The binder covered a patch of β-strands and an adjoining loop on a bacterial thioesterase, a surface where small hydrophobic side chains and exposed backbone lay among arginines and acidic residues. The structures were all models, so every effect on binding described here is a prediction, not a measurement.

Target sequence: MYTAIETYRGVVYPWNVDHVGHMNVQFYTARFDEASWQFLGRLGLTPASLRDEGRAAVAADQHTQYRREVFGGSLVHVTTELLEVGRRSLRFVHRMYDSANDEEVATTEIVGVYFDLLRRVSVELPAIVRERIETLRLDPPVLTAKIA

Starting binder, a 70-residue miniprotein: SQALMQFFIHPHRQLTWPEKERVLAIGRIRLARPDEFGLSQDQQMFIRDFLAIAEAVNEMDRDRERRENQ

Backbone model:
């Protein structure tokens, strides 16, 4: 289990909505994309570090669920939670909320693969990334054995 | 393609392990004999990238299943 962190906070602008005032799908996606970069950056995978090492975090899959309409002028925020850590891959979920009432309005689950762009192979996550992932771990308290 | 990848990754649409292995085996066979299958360089790169990504995800999923199934 890992702690969720806030990866985006903002407003739904007038140009983000359709003629009935609801946010269009492309603007949910844009906020989730920003959240992905903020999340990966917290783990040590920045655009600069990826470029310098010839690496990428490739989104192998993304599954989005839209739960509630969001209106122009609404405030929204996104949290990101790591669900699973592989040797070469990560599974994480972004959850978008209406900031006024904390209702979840959309989610997207992503599987990312760490990739070497020159060799065209997936490669092991760097040690710094694993170290930072451990700072997010919600380990249960050490259970005291209830043995008399 | 992206559609094929979701059958490896998406929790509600995943292929069985034998089916996943068959898809990977086909990709490996094609990369081993690209001229026989008429593969362009772009097609070879696509298959190579697909195999690399699918193998990484399969590794994570097998490790999870191993932990959950003892």
């Amino acid at each position: 289990m890992y702690t969720a962190i806030e990866t985006y906070r903002g407003v739904v602008y007038p140009w983000n909505v359709d003629h009935v005032g609801h946010m269009n799908v492309q603007f949910y996606t844009a906020r989730f994309d920003e959240a992905s970069w903020q999340f990966l950056g917290r783990l040590g995978l920045t655009p600069a570090s990826l470029r310098d090492e010839g690496r990428a975090a490739v989104a192998a899959d993304q599954h989005t669920q839209y739960r509630r309409e969001v209106f122009g002028g609404s405030l929204v925020h996104v949290t990101t939670e790591l669900l699973e850590v592989g040797r070469r891959s990560l599974r994480f979920v972004h959850r978008m909320y209406d900031s006024a009432n904390d209702e979840e309005v959309a989610t997207t689950e992503i599987v990312g693969v760490y990739f070497d762009l020159l060799r065209r192979v997936s490669v092991e996550l760097p040690a710094i990334v694993r170290e930072r992932i451990e700072t997010l771990r919600l380990d249960p308290p050490v259970l005291t054995a209830k043995i008399a | 393609s992206q559609a094929l990848m979701q059958f490896f990754i998406h929790p509600h649409r995943q292929l069985t392990w034998p089916e996943k292995e068959r898809v990977l085996a086909i990709g490996r066979i094609r990369l081993a004999r690209p001229d026989e299958f008429g593969l362009s360089q772009d097609q070879q790169m696509f298959i190579r990238d697909f195999l690399a990504i699918a193998e990484a995800v399969n590794e994570m999923d097998r490790d999870r299943e191993r932990r959950e199934n003892q």

The binder's third helix ran from the target's Arg120, across Val113, to Arg87, Arg88 and Glu84. Its first helix reached the strand carrying the target's Ala60 and Asp61. Each round applied a set of swaps to the parent, the best design up to that point.

The first round, M45Q + R48Q + A52S, left predicted binding about the same. The binder's Ser52 kept the alanine's backbone hydrogen bond to the target's Ser122 and added side-chain bonds to it. However, its contact with the target's Val121 went, and position 45 drew back from the target's Arg120. Gains and losses may have cancelled, and the starting design remained the parent.

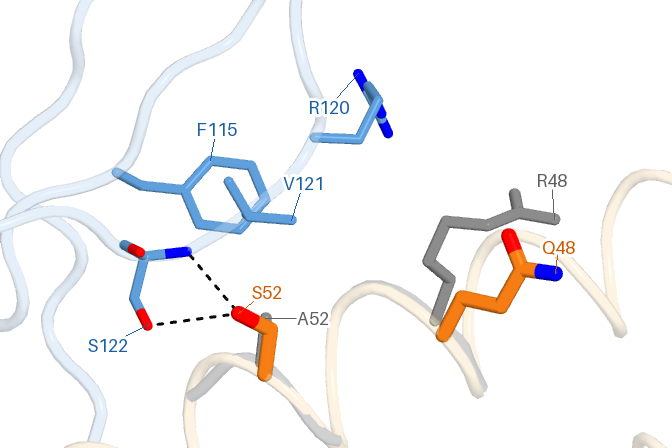
A52S and R48Q by the target's Phe115, Arg120, Val121 and Ser122, with old side chains in gray, new ones in orange and target residues in blue. In every panel, a dashed line is a polar contact in that particular model; the text follows the consensus of the predictions, so the two can differ.

With D49L + E59I + R64L, predicted binding was far weaker. The model could no longer place the binder reliably. In the parent, Asp49 paired with the target's Arg120, Glu59 with its Arg87 and Arg88, and Arg64 with its Glu84. Hydrophobic replacements probably left those charges without partners.

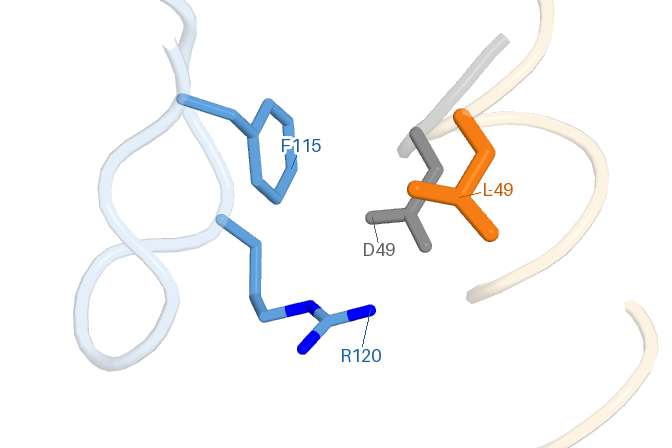
D49L overlaid on the parent's pose, beside the target's Phe115 and Arg120.

Q6Y + E55L + D61Q underperformed in silico. The binder's Gln6 and Glu55 had only grazed the target, but its Asp61 had formed a salt bridge with the target's Arg91, despite lying near the like-charged Glu84. None of the replacements held a contact, and the lost bridge may explain part of the drop.

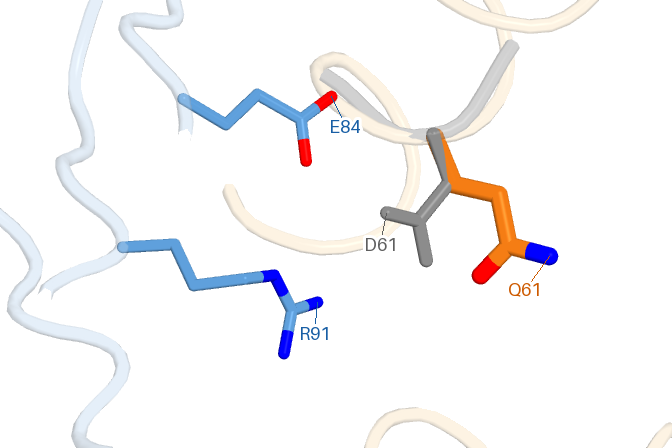
D61Q near the target's Glu84 and Arg91.

A52K + E59Y + D61E scored far below the parent and gave no dependable pose. Lysine put a long, positive side chain where alanine had fitted against the target's Val121, close to Arg120. Tyrosine removed the charge facing the target's Arg87 and Arg88. Either seemed more disruptive than lengthening the acid at binder position 61.

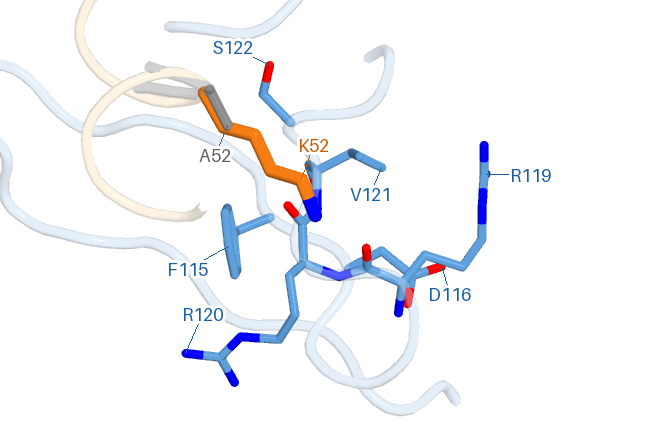
A52K superimposed on the parent's pose, among the target's Phe115, Arg120, Val121 and Ser122.

The predicted effect of H10T + R48D + A52P was negative. Threonine lost the hydrogen bond and packing that the binder's His10 had made with the target's His63, and neighboring Ile9 slipped off the target's Ala60 and Asp61. Asp48 found no partner. Pro52 did rest against the target's Phe115 and Val121, although proline may have strained the helix.

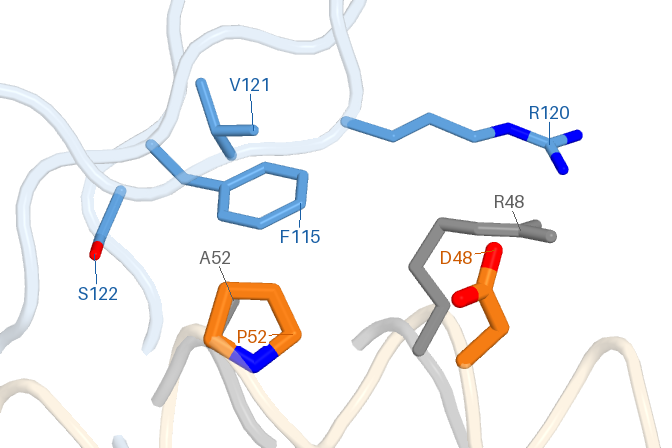
A52P and R48D near the target's Phe115, Arg120, Val121 and Ser122.

E59A + M60Q + D61N made predicted binding much weaker, leaving the binder's position uncertain. The binder's Met60 had lain against the target from Glu84 to Gly86 and against Ser89 and Arg91. Making it polar while neutralizing the acids on both sides presumably removed packing and salt bridges together.

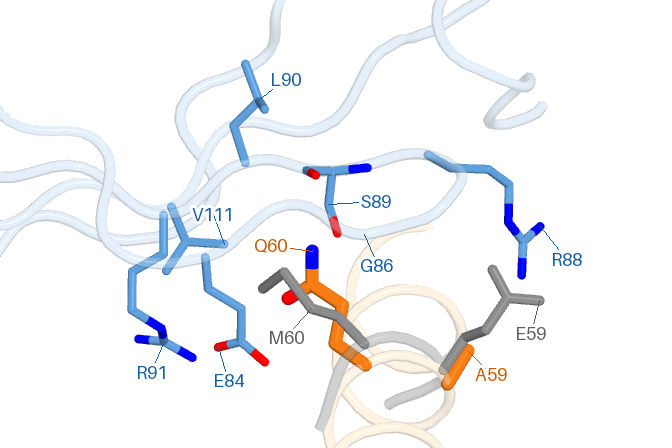
M60Q and E59A mapped onto the parent's pose, with the target's Glu84, Arg88, Ser89 and Arg91.

Q6E + E59D + R67K scored below the parent. The binder's Asp59 still formed salt bridges with the target's Arg87 and Arg88, but the shorter side chain no longer lay along Arg87. Lys67 lost the arginine's bridge to the target's Glu84, and Glu6 made no lasting contact. Keeping the charges apparently preserved the pose without reproducing the fit.

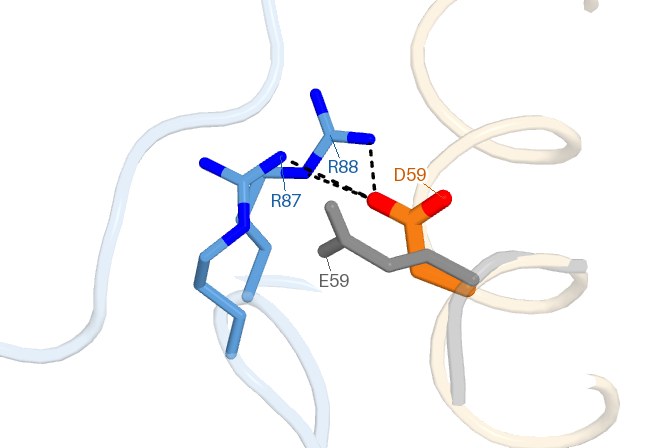
E59D facing the target's Arg87 and Arg88.

For H10F + A52E + E59K, the predicted effect was strongly negative. No reliable complex emerged. Phenylalanine could not supply the histidine's hydrogen bond to the target's His63, and glutamate was large for the space by the target's Val121. Lysine at binder position 59 would have faced the arginine loop, probably turning attraction into repulsion.

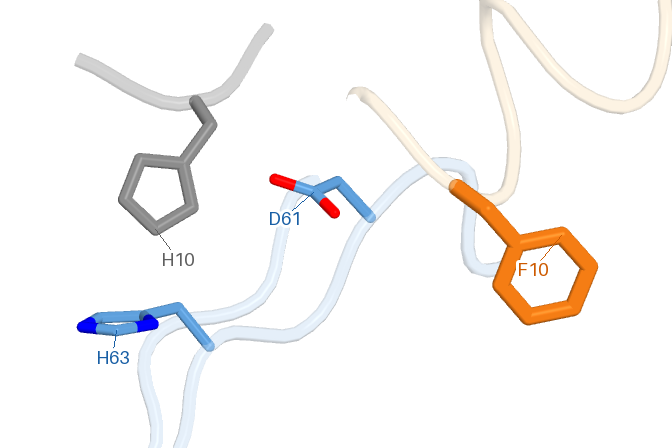
H10F overlaid on the parent's pose, next to the target's Asp61 and His63.

R48K + A52T + E59A underperformed badly in silico, again without a settled pose. The binder's Arg48 had only brushed the target's Arg120, so lysine seemed a mild change. Branched threonine may have fitted poorly against the target's Val121, but the recurring feature of such collapses was the missing acid at binder position 59.

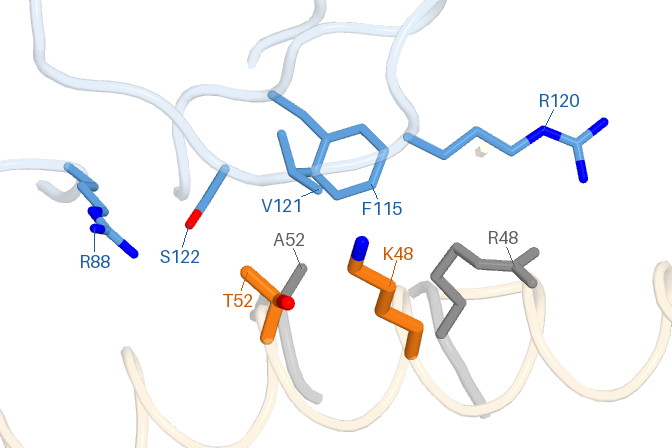
A52T and R48K near the target's Arg88, Phe115, Arg120, Val121 and Ser122.

Predicted binding was far weaker with I9L + E55L + E59P, for which the model found no convincing placement. Leucine reshaped the side chain that had met the target's Ala60, Asp61 and Val111. Proline both removed the salt bridges to the target's arginine loop and risked kinking the third helix, so the cost of either leucine could not be read separately.

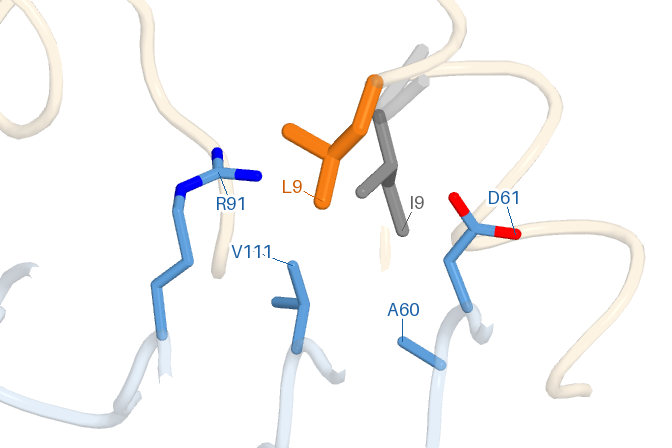
I9L superimposed on the parent's pose, by the target's Ala60, Asp61, Arg91 and Val111.

F8A + A52S + N58D scored far above the parent. The binder's Ser52 hydrogen-bonded to both the backbone and side chain of the target's Ser122, this time keeping its contact with Val121. Ala8 lightly touched the target's Ala59 and Ala60, whereas Phe8 had held no contact, and Asp58 stayed clear of the target.

The pose also shifted. The binder's Ala3 met the target's Leu50 and bonded to the backbone of Ala57, and its Leu4 reached the target's Trp37, while a few older contacts dropped away. Removing the bulky ring may have let the first helix resettle. Since A52S had also been in the neutral first round, serine alone could not be credited. This design became the parent.

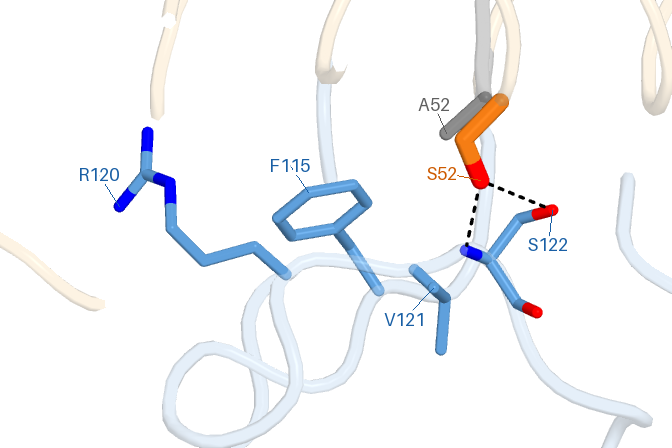
A52S beside the target's Phe115, Arg120, Val121 and Ser122.

P11E + Q41P + R66E outperformed that new parent in silico and was carried forward. None of these positions touched the target before or after. The binder's Gln6 gained a hydrogen bond to the backbone of the target's Ala59, and its Met60 settled against the target's Arg91, while the recent Ala3 and Leu4 contacts disappeared. The benefit was probably indirect, perhaps from removing a proline within the first helix and placing one near the start of the third, where proline is better tolerated.

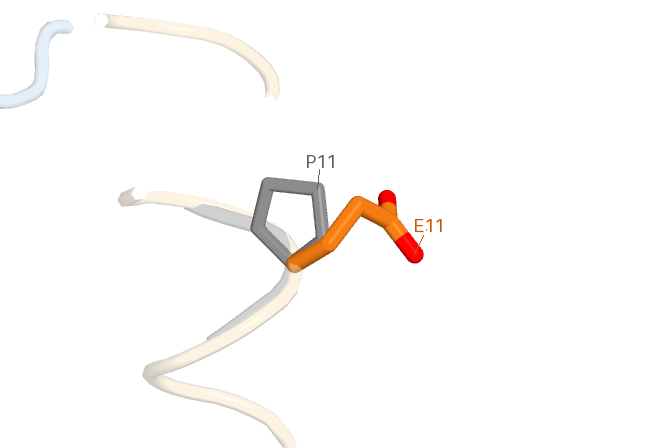
P11E, with no target residue close enough to be drawn.

R30K + P34A + M45Q had a negative predicted effect. Binder positions 30 and 34, in the second helix and the following loop, lay away from the target, and Gln45 leaned on the target's Arg120 as methionine had. The contacts did not explain the decline, though losing Pro34 might have loosened the loop.

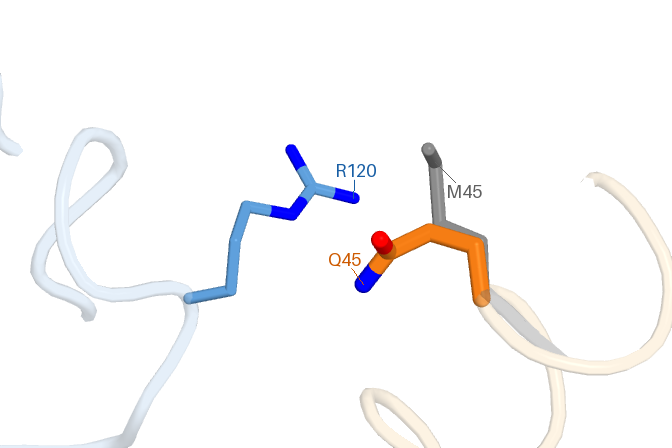
M45Q alongside the target's Arg120.

F7K + M45Q + R48Q scored level with the parent, which was retained. Both glutamines rested on the target's Arg120, while binder position 7 stayed out of contact. Positions 45 and 48 thus seemed tolerant of glutamine, hinting that the preceding decline came from the swaps away from the interface.

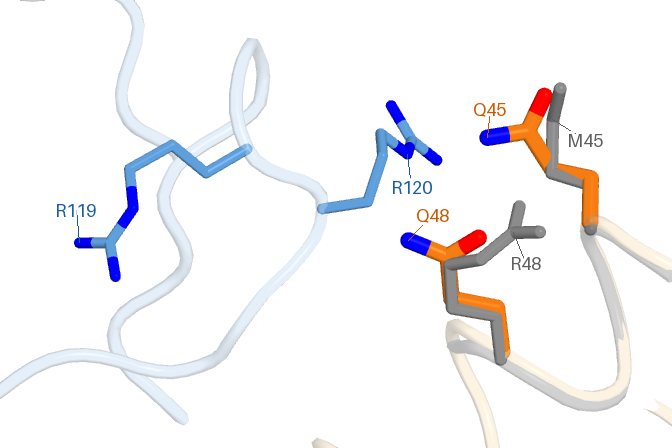
R48Q and M45Q by the target's Arg119 and Arg120.

I9N + R13E + R64E gave much weaker predicted binding. The binder's Arg13 had by now formed a salt bridge with the target's Asp61, which glutamate abolished, and Glu64 set a like charge against the target's Glu84. The pose moved, with Asn9 leaving the target's Ala60 for Gln65 and Tyr66. The binder's Gln6 and His10 also lost their hydrogen bonds to the target's Ala59 and Asp61. Reversing charges opposite target acids was a likely cause.

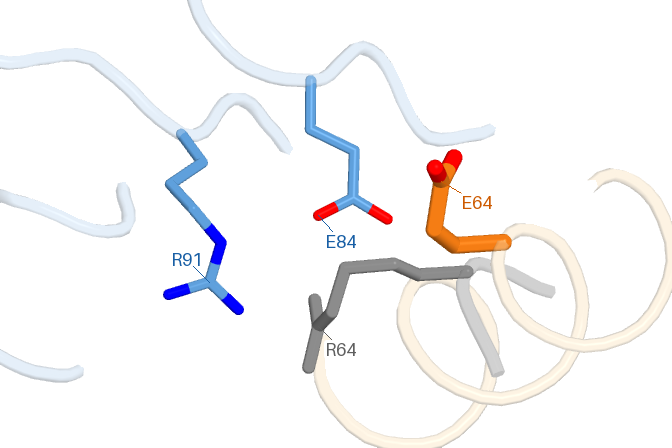
R64E near the target's Glu84 and Arg91.

M5G + I9L + E55R fell far below the parent in score. The contacts changed too little to account for this: Leu9 still sat on the target's Ala60, and only faint contacts with the target's Ala60 and Arg88 vanished. Glycine may have destabilized the first helix, or Arg55 may have been unwelcome near the target's arginine loop.

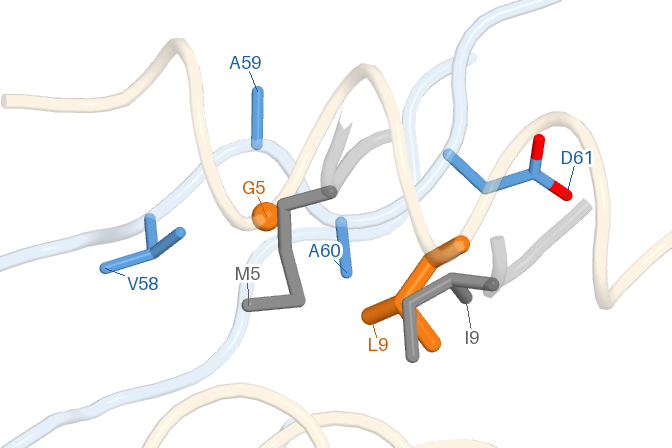
I9L and M5G along the target's Val58, Ala59, Ala60 and Asp61.

The predicted effect of Q6R + E55V + E59R was sharply negative, and the binder had no well-defined position. Arg6 replaced the glutamine that had bonded to the backbone of the target's Ala59. Arg59 would have confronted the target's Arg87 and Arg88, a probable repulsion consistent with the earlier lysine result.

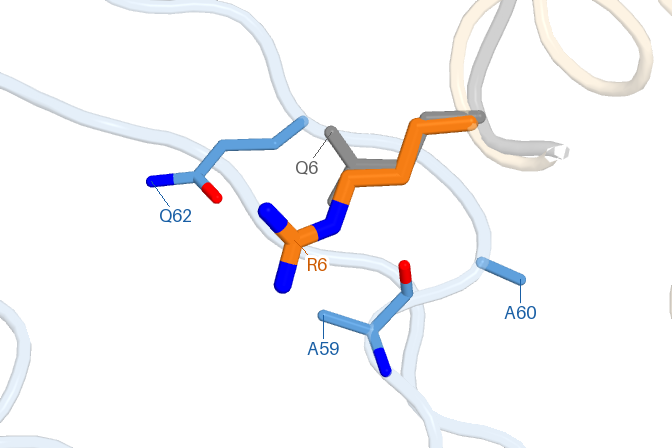
Q6R mapped onto the parent's pose, near the target's Ala59, Ala60 and Gln62.

I53T + M60N + R64N underperformed by a wide margin in silico. Thr53 still touched the target's Val113 and Phe115, and both asparagines hydrogen-bonded to its Glu84. But Asn60 lost the methionine's reach to the target's Ser89, Leu90, Arg91 and Val111, and Asn64 could not form a salt bridge. The new hydrogen bonds seemed poor compensation for the lost packing and charge pairing.

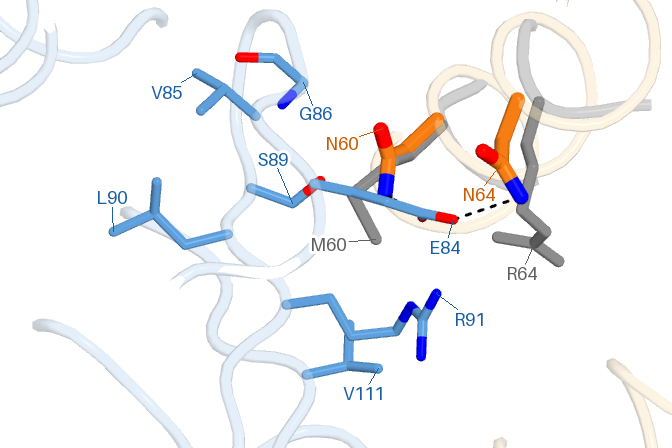
M60N and R64N with the target's Glu84, Gly86, Ser89, Leu90, Arg91 and Val111.

S52N + E55Y + A56S left predicted binding far weaker. Asn52 lost the hydrogen bond to the side chain of the target's Ser122, and Tyr55 only skimmed its Arg88. Ser56 added hydrogen bonds to the target's Ser89 and Ser122, yet the binder's Ile53 came off the target's Val113. Larger, more polar groups at 52 and 56 may have kept the helix from seating closely.

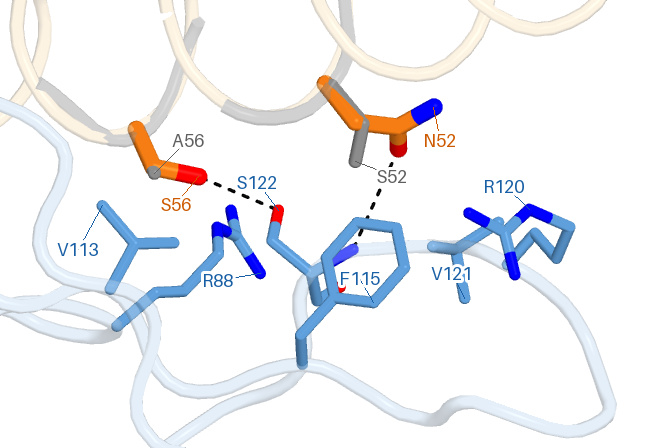
S52N and A56S among the target's Arg88, Val113, Phe115, Val121 and Ser122.

The best design overall therefore combined F8A + A52S + N58D with P11E + Q41P + R66E. It scored far above the start, and its interface was modeled with confidence.

Final binder: SQALMQFAIHEHRQLTWPEKERVLAIGRIRLARPDEFGLSPDQQMFIRDFLSIAEAVDEMDRDREERENQ

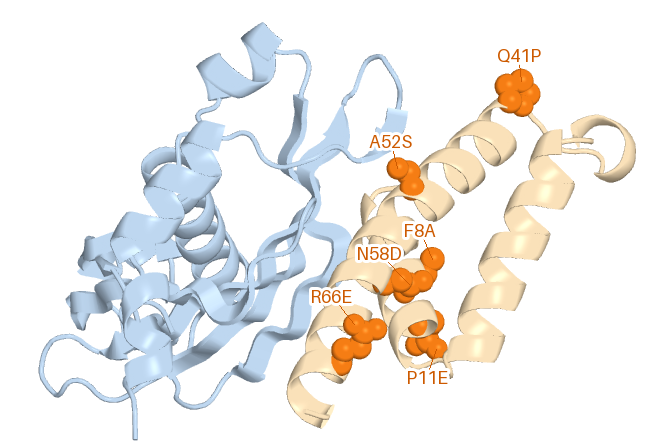
The whole final complex, with the target in pale blue, the binder in pale orange and side chains that differ from the start as orange spheres.

Taken together, the predictions favored a helix with a hydrophobic center and matched charges around it, although the grouped swaps made each assignment an inference. The clearest preference was for the binder's Glu59 opposite the target's Arg87 and Arg88. Every variant without an acid there lost a reliable pose, and only those variants did. The binder's Asp49 complemented the target's Arg120, and its Arg64 and Arg67 complemented the target's Glu84.

In the center, the models favored the long, hydrophobic Met60 reaching the target's Leu90 and Val111, with Ile53, Ala56 and Val57 covering the target's Val111, Val113 and Phe115. Binder position 52 suited a small residue, with serine able to bond to the target's Ser122. On the first helix, the favored arrangement put Ile9 on the target's Ala60, Gln6 on its Ala59 backbone, and His10 and Arg13 on its Asp61.

The predictions argued against neutralizing or reversing the paired charges, making the central residues polar, or enlarging position 52 beyond serine. Extra hydrogen bonds alone did not ensure stronger predicted binding, and positions away from the interface also appeared to matter, probably through the binder's shape and how it settled on the target.